# Reading a minibinder interface on a Nudix hydrolase

The surface this binder covers consists of an exposed β-strand edge, a neighbouring helix with several hydrophobic side chains, and the loops at either end of that helix. It belongs to a Nudix hydrolase domain-containing protein from Oscillospiraceae. All structures and outcomes described here are computed predictions, and none has been checked by experiment.

Target sequence: MELVDLYDENRIPLGRTAERHAPKGPGEYRLVVHVCAFDSRGRLLIQRRTEEKRVWPGRWDVSVGGGVDAGETSRQAAEREFLEELGYPLDLGNLRQSVTVNFDGGFDDFFIIQKDLNLSSLVLQKEEVAEVRYVTEAEAEAMAADGSFIPYPEGFLRFLFAMRNTFGFPTK

Starting minibinder, 76 residues: MSADDSGPFDATIYEEPSADGRSRILVIELRRGRQVVRIRAAKDSSSLAEAFEAALRMILNPDIPPRVEIRIGLDD

Predicted structure:
């Protein structure tokens, strides 16, 4: 049984949990995470959802995503999902999410990182991830335009690529 | 609140009701130290694309004012 923590509309914990797949109650919000892993060449690691997924089967998505379990922070969930889906023990240290999208069911935290992964050494979770690859911004936009990518709002993927430039560079 | 204007922007994307309450608008809010950029856009496809493009321009510009308000595709 998978439990999630519940939050109010201002992201204040309600102090109670629900089963992950239980219907959303009024005034109850959940946390979701995504990780956008870019290599040193500025390409985004993307994953293709398996054909067995009920929602968006066979479509491409950013590197990793999933719900936040009860008792964990969104950063901890991001590390757990990266390990579960890709077999890589990601350590985010003190990294904060760069983007939060408030949607009808809760709060979706995006962690944007730079990581040069050896894709042949990854261990993909067969039930969730069909394949992975690195793509340029132009390739990702072409996939969005032809419908092979999950339909994020127009411009959102370009925005995520732009956000990669906001981590790791102190001002002088 | 911190006065640190260095480092990455944090972005929050959310919806709010339109002025007449009949529709929803998208808000992209960018924060870095005391700098705040708010971009409010109609939810049609071209306005959304323009909103994210405006956000990209703000992220890439080192010399933005402390407060920037941008409205896209909205009646005033």
């Amino acid at each position: 049984m998978e439990l999630v923590d519940l939050y109010d509309e201002n992201r204040i914990p309600l102090g109670r949990t629900a089963e992950r797949h239980a219907p959303k109650g009024p005034g109850e919000y959940r946390l979701v995470v995504h990780v956008c892993a870019f290599d040193s060449r500025g390409r985004l690691l993307i994953q293709r959802r398996t054909e067995e997924k009920r929602v968006w089967p066979g479509r491409w998505d950013v590197s990793v995503g999933g719900g936040v379990d009860a008792g964990e922070t969104s950063r901890q969930a991001a590390e757990r999902e990266f390990l579960e889906e890709l077999g890589y023990p990601l350590d985010l240290g003190n990294l904060r999410q760069s983007v939060t999208v408030n949607f009808d069911g809760g709060f979706d935290d995006f962690f944007i990182i730079q990581k040069d992964l050896n894709l042949s050494s990854l261990v993909l979770q067969k039930e969730e991830v069909a394949e992975v690859r690195y793509v340029t911004e132009a390739e990702a936009e072409a996939m969005a335009a032809d419908g092979s990518f999950i339909p994020y709002p127009e411009g959102f993927l370009r925005f995520l690529f732009a956000m990669r430039n906001t981590f790791g560079f102190p001002t002088k | 609140m911190s006065a640190d204007d260095s480092g990455p922007f944090d972005a929050t994307i959310y919806e709010e009701p339109s002025a007449d309450g009949r529709s929803r608008i998208l808000v992209i809010e960018l924060r870095r130290g005391r700098q705040v950029v708010r971009i409010r856009a109609a939810k049609d496809s071209s306005s959304l694309a323009e909103a994210f493009e405006a956000a990209l321009r703000m992220i890439l510009n080192p010399d933005i004012p402390p407060r920037v308000e941008i409205r896209i595709g909205l009646d005033d």

The binder's first strand pairs with target Ser98, Thr100 and Asn102 through backbone hydrogen bonds, while its helix lies along the target from Glu154 to Met163. Each mutant is made from the running best, initially the starting design, and compared with it. Mutations always refer to the binder.

## Mutant 1

Q: Does Ala49Arg make this a better or a worse binder?

A: A far worse binder, by prediction. Ala49, on the binder helix, rests against target Glu154, and with arginine there the complex cannot be modelled reliably. The contacts do not explain this, since a positive side chain would seem to suit a nearby glutamate. The starting design remains the running best.

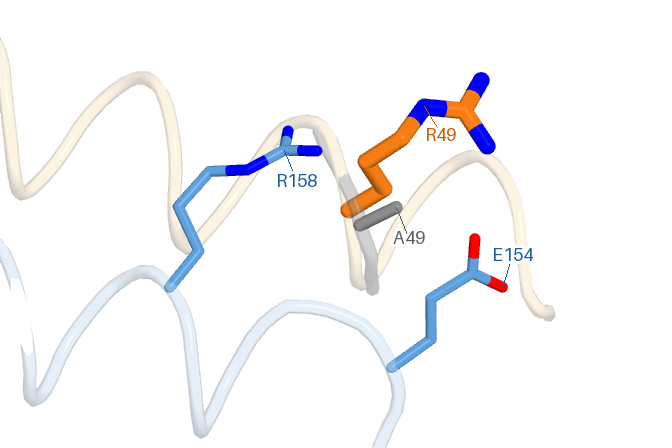
Ala49Arg, with the old side chain in gray, the new one in orange, and target Glu154 and Arg158 in blue. In every panel, a dashed line is a polar contact in that particular model; the text goes by what most predictions agree on, which may be fewer bonds.

## Mutant 2

Q: What is the net effect of Phe9Trp on binding?

A: A predicted net gain. Phe9, in the loop before the binder's first strand, only grazes target Ser98, Met163 and Thr166. Tryptophan settles against target Thr166, and binder Ile59 gains contact with target Ala162. The larger ring probably spans a gap that phenylalanine leaves open. Phe9Trp is carried forward.

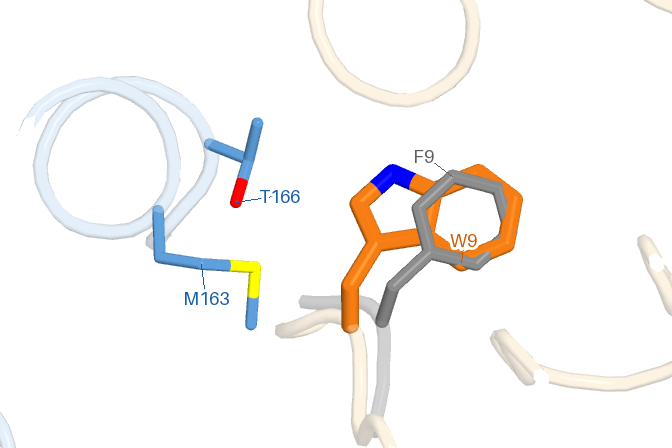
Phe9Trp with target Met163 and Thr166.

## Mutant 3

Q: How does Pro8Met + Ala11Tyr alter recognition of the target?

A: Modelled recognition worsens greatly. Met8 loses proline's loop contact with target Phe167. On the first strand, Tyr11 extends to target Met163 and Phe167 but gives up alanine's backbone hydrogen bond to target Ser98. Binder Trp9 and Leu30 lose their packing, and contact with target Glu154 passes from binder Ala49 to Ser45 and Leu48. The bulky ring may wedge the surfaces apart, though neither mutation is isolated. Neither is kept.

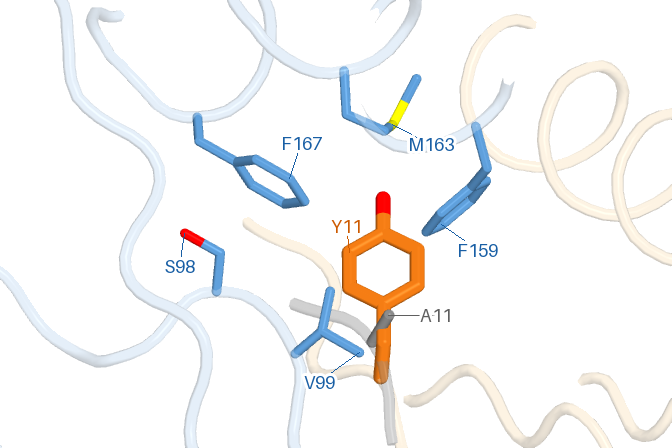
Ala11Tyr with target Ser98, Val99, Phe159, Met163 and Phe167.

## Mutant 4

Q: In which direction does Pro8Lys + Ala49Gly + Ala55Val shift affinity?

A: Downward; predicted affinity drops steeply, and no dependable binding mode emerges. In the running best, these positions touch target Phe167, Glu154 and Phe159, respectively. Lysine could loosen the loop, glycine could weaken the helix, and valine could crowd the target's Phe159 ring, but their effects cannot be separated. The running best stands.

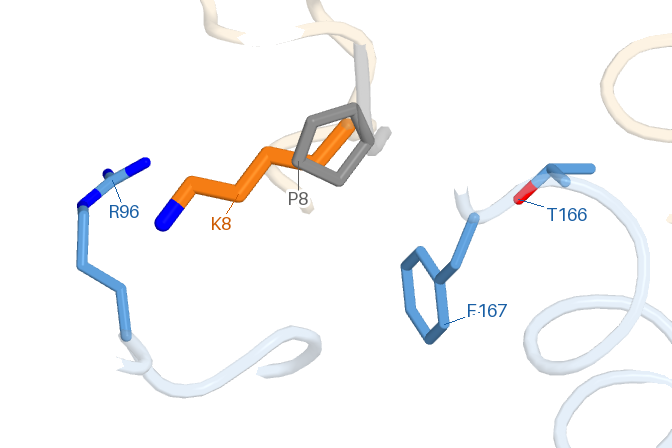
Pro8Lys, laid onto the earlier design's pose, with target Arg96, Thr166 and Phe167.

## Mutant 5

Q: What does Asp10Thr + Leu56Ala do to complex formation?

A: Complex formation is predicted to be favoured. On the strand, Asp10 gives up a salt bridge with target Arg96, and threonine only brushes target Gln97, Ser98 and Met163. On the helix, Leu56's packing against target Ala162 dwindles to a faint touch. These contacts do not account for the gain. Threonine's preference for β-strands may help, but neither mutation can be credited alone. Both are carried forward.

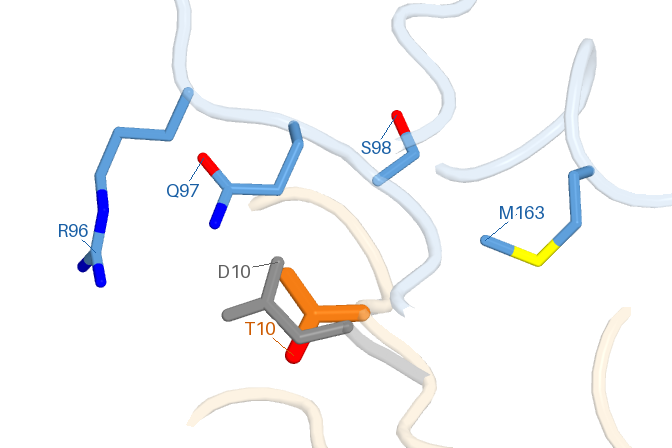
Asp10Thr with target Arg96, Gln97, Ser98 and Met163.

## Mutant 6

Q: Is Ala49Arg + Phe52Tyr + Arg57Glu a gain or a loss for binding?

A: A gain, according to the model. Arg49 lies against target Glu154 and forms a salt bridge with it. Tyr52 retains phenylalanine's contacts with target Gly155, Phe156 and Phe159, while position 57 makes no lasting target contact before or after. Binder Glu53 loses its salt bridge to target Arg158.

Ala49Arg alone fares badly in the starting design, so its effect appears to depend on the surrounding sequence, whether these companions or the mutations already kept. All three helix mutations join the running best.

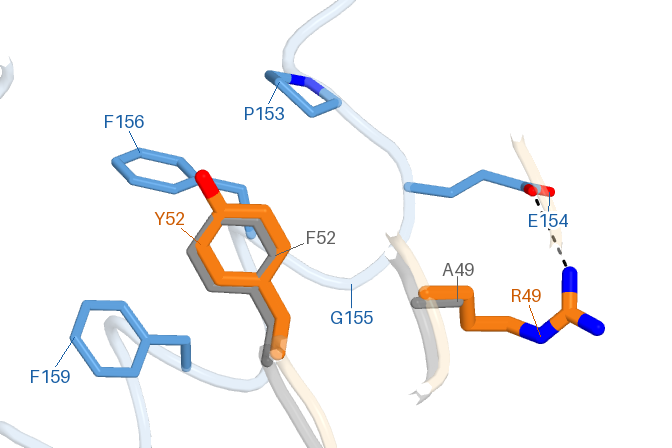
Phe52Tyr and Ala49Arg with target Pro153, Glu154, Gly155, Phe156 and Phe159.

## Mutant 7

Q: Does Ser45Glu give a better or a worse binder?

A: Neither; predicted binding stays comparable. Ser45, near the start of the helix, scarcely reaches target Glu154. Glutamate puts a like charge close to that residue, yet at no evident cost, perhaps because water or binder Arg49 offsets the repulsion. Ser45 is retained.

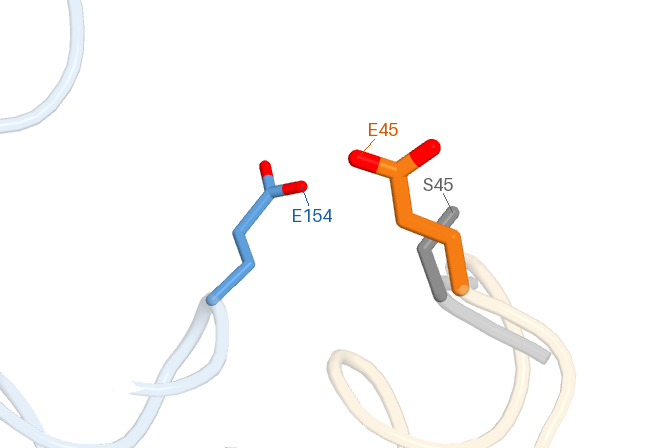
Ser45Glu with target Glu154.

## Mutant 8

Q: What is the net effect on binding of Ala11Ile + Tyr52Leu + Ala56Asp?

A: A large predicted loss, with no trustworthy placement of the binder. In the running best, Ala11 and Tyr52 both meet target Phe159, and Ala56 now rests on target Arg158. Isoleucine adds bulk to the paired strand, leucine removes an aromatic face, and aspartate is poorly suited to the middle of a helix. Any of these could contribute, and none is kept.

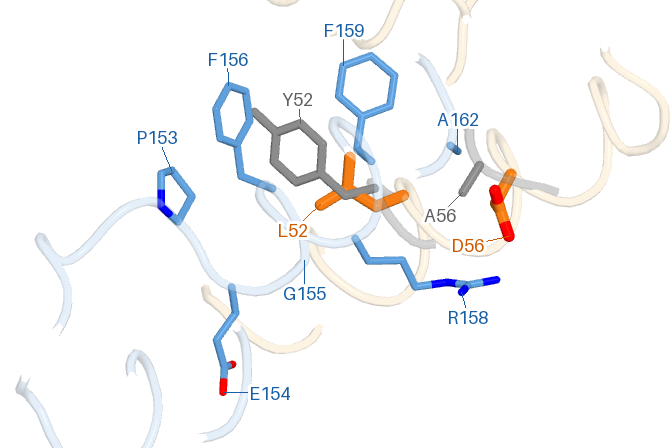
Tyr52Leu and Ala56Asp, laid onto the earlier design's pose, with target Pro153 to Phe156, Arg158, Phe159 and Ala162.

## Mutant 9

Q: How does Ala11Ser + Ala55Glu + Leu60Val change the way the binder recognises the target?

A: Recognition is predicted to worsen sharply, leaving the complex uncertain. Beforehand, binder Ala11 touches target Val99 and Phe159, binder Ala55 touches the same phenylalanine, and binder Leu60 reaches target Ala162. Burying a hydroxyl and a charge on this greasy patch is probably costly, and the shorter valine may add to the loss. The running best is unchanged.

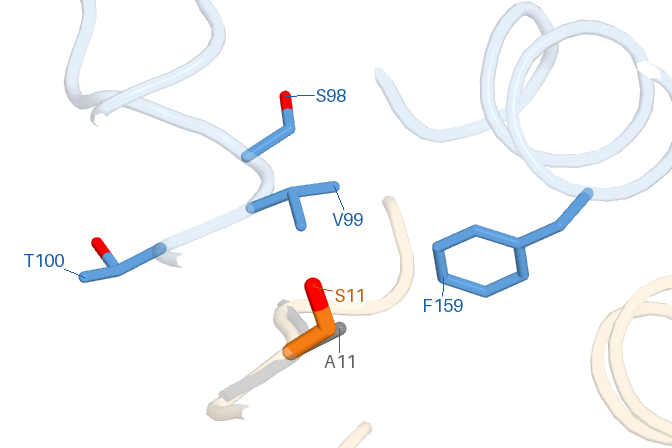
Ala11Ser, laid onto the earlier design's pose, with target Ser98, Val99, Thr100 and Phe159.

## Mutant 10

Q: Which way does Pro8Ser + Ile13Met + Ala56Val move affinity?

A: Downward; affinity is expected to drop. Ser8 trades proline's packing along target Thr166, Phe167 and Gly168 for a hydrogen bond to the Thr166 backbone. Met13 preserves the strand pairing but exchanges target Val99 for Phe156 and Phe159. Val56 adds contacts with target Phe159 and Ala162, while binder Leu60 loses Ala162. New contacts evidently need not mean a better fit, and the added flexibility at positions 8 and 13 may carry a cost. The mutant is set aside.

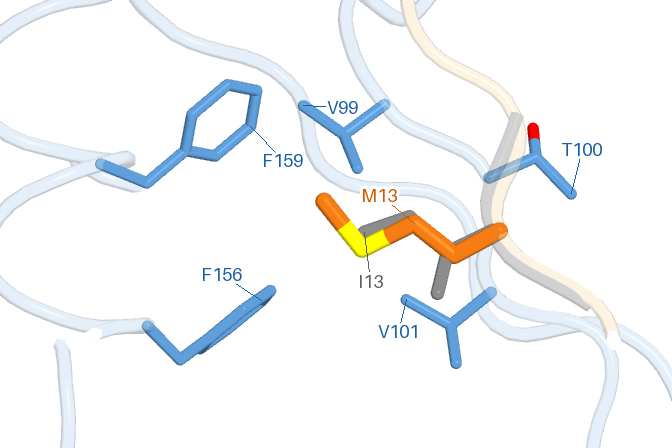
Ile13Met with target Val99, Thr100, Val101, Phe156 and Phe159.

## Mutant 11

Q: Does Leu30Met + Arg49Lys + Ile59Pro amount to a gain or a loss for binding?

A: A heavy loss in predicted binding. Leu30, on the binder's second strand, leaves target Phe159. Position 49 loses its salt bridge to target Glu154, and position 59 leaves target Phe159 and Met163. The binder shifts position, and its Trp9 and Leu60 also shed contacts. Proline is a plausible cause because it interrupts helical hydrogen bonding, but it is not tested alone. Nothing is carried forward.

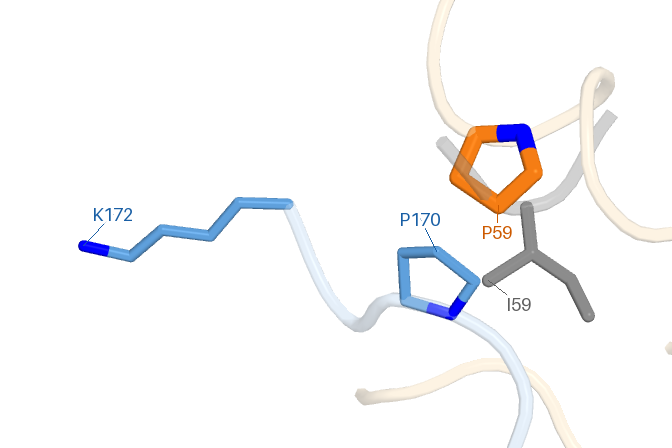
Ile59Pro, with the old binder laid onto the new pose, and target Pro170 and Lys172.

## Mutant 12

Q: How does Ile13Asn affect complex formation?

A: Complex formation is predicted to be disfavoured. Asn13 keeps the backbone hydrogen bonds to target Thr100 and Asn102 and still touches target Val101, but it loses Val99. Since the pairing survives, this single mutation points to the side chain: branched, nonpolar isoleucine probably suits both the strand and the target's valines better than a polar amide does. Ile13 stays.

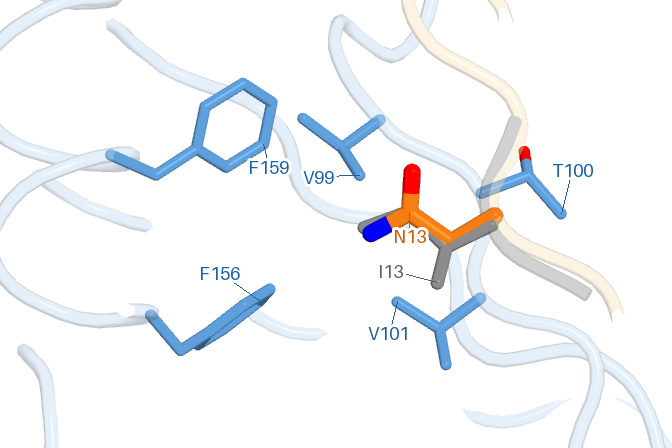
Ile13Asn with target Val99, Thr100, Val101, Phe156 and Phe159.

## Mutant 13

Q: Is the binder better or worse with Ile13Pro + Ile59Lys?

A: Far worse in the prediction, which finds no convincing complex. Proline lacks the backbone NH that lets position 13 donate a hydrogen bond to the target strand. Lysine puts a charge where binder Ile59 covers target Phe159 and Met163. Either could disrupt the interface, and neither is kept.

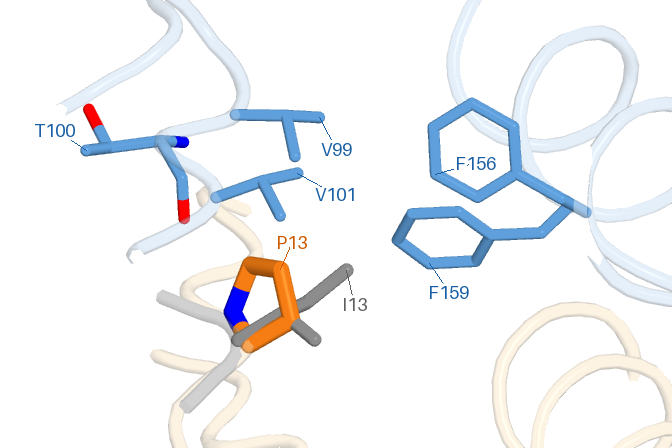
Ile13Pro, laid onto the earlier design's pose, with target Val99, Thr100, Val101, Phe156 and Phe159.

## Mutant 14

Q: What net change in binding follows Pro8Ser + Ala11Tyr?

A: A large computed loss. Position 8 moves from target Thr166, Phe167 and Gly168 to Phe169 and Pro170. Tyr11 keeps the strand pairing and reaches target Met163, but binder Trp9 comes away from target Met163 and Thr166, and binder Leu30 from target Phe159. Both binder residues also lose contacts in mutant 3, which shares Tyr11, but not in mutant 10, which shares Ser8. This suggests that tyrosine displaces its neighbours. The running best stands.

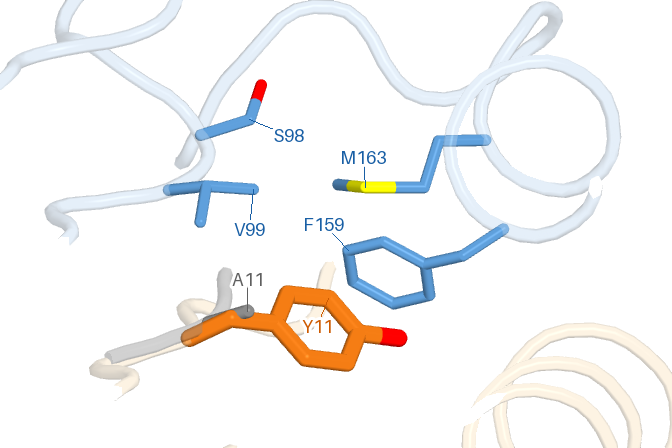
Ala11Tyr with target Ser98, Val99, Phe159 and Met163.

## Mutant 15

Q: What happens to target recognition with Leu30Asp + Ala56Leu?

A: Predicted recognition deteriorates badly, and the binder cannot be placed with confidence. Aspartate brings a charge to the spot where binder Leu30 meets target Phe159, while leucine adds bulk beside target Arg158. Earlier designs dock with Leu56, so Asp30 is the likelier cause, although that is an inference. Both mutations are dropped.

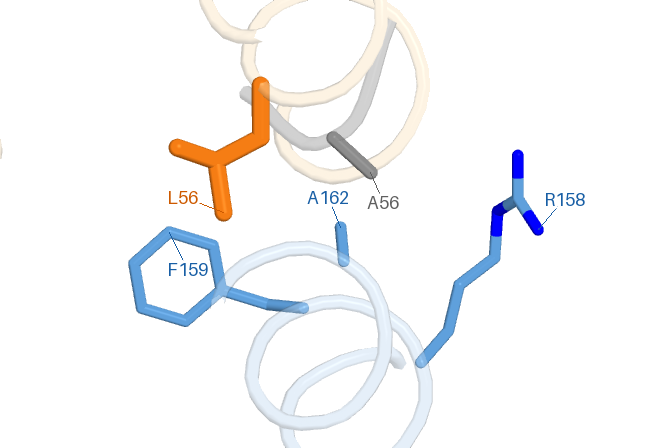
Ala56Leu, laid onto the earlier design's pose, with target Arg158, Phe159 and Ala162.

## Mutant 16

Q: In which direction does Pro8Tyr + Ala11Ile shift affinity?

A: Downward; modelled affinity falls. Tyr8 lies along target Phe167 to Pro170 but leaves Thr166. Ile11 keeps the strand pairing and adds target Met163, while binder Trp9 loses that methionine and binder Leu30 loses target Phe159. Once again, a larger residue at position 11 seems to gain contact at its neighbours' expense, though Tyr8 may share responsibility. Neither mutation is kept.

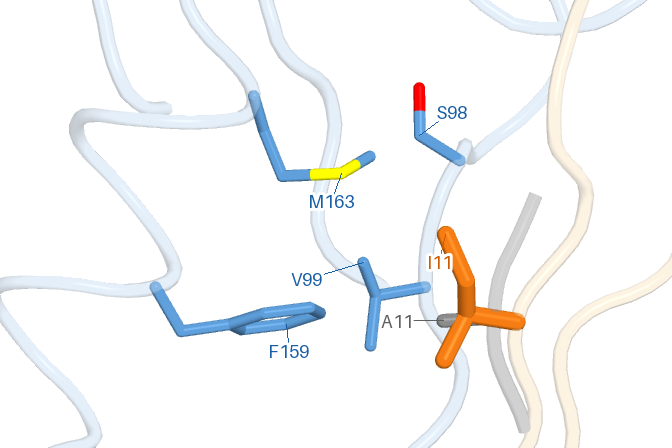
Ala11Ile with target Ser98, Val99, Phe159 and Met163.

## The overall best design

Mutant 6 is the overall best, with predicted binding far better than that of the starting design. It carries Phe9Trp + Asp10Thr + Ala49Arg + Phe52Tyr + Leu56Ala + Arg57Glu, and its interface is modelled with confidence.

Final sequence: MSADDSGPWTATIYEEPSADGRSRILVIELRRGRQVVRIRAAKDSSSLREAYEAAAEMILNPDIPPRVEIRIGLDD

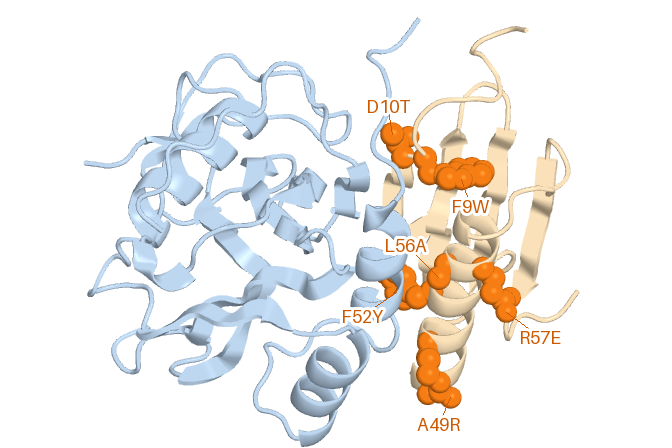
The whole final complex, with the target in pale blue, the binder in pale orange, and side chains that differ from the start as orange spheres.

## What this target wants from a binder

The predictions favour a strand that pairs with target Ser98, Thr100 and Asn102, with a small alanine at binder position 11 and a hydrophobic isoleucine at 13. Around target Phe159 they favour a largely nonpolar shell, supplied by binder Ala11, Leu30, Tyr52, Ala55 and Ile59. In the binder loop, rigid Pro8 and broad Trp9 cover target Met163 and Thr166 to Gly168. Single mutations support Trp9 and Ile13 directly, whereas the other preferences rest on combined mutations and contacts.

At the rim, salt bridges are a poor guide. Binder Thr10 and Ala56 are favoured together despite losing one, and binder Arg49 pairs with target Glu154 only alongside other mutations. The predictions argue against bulk at binder position 11, proline in the paired strand or the contacting helix, and charged or strongly polar side chains facing target Val99, Phe159 and Met163.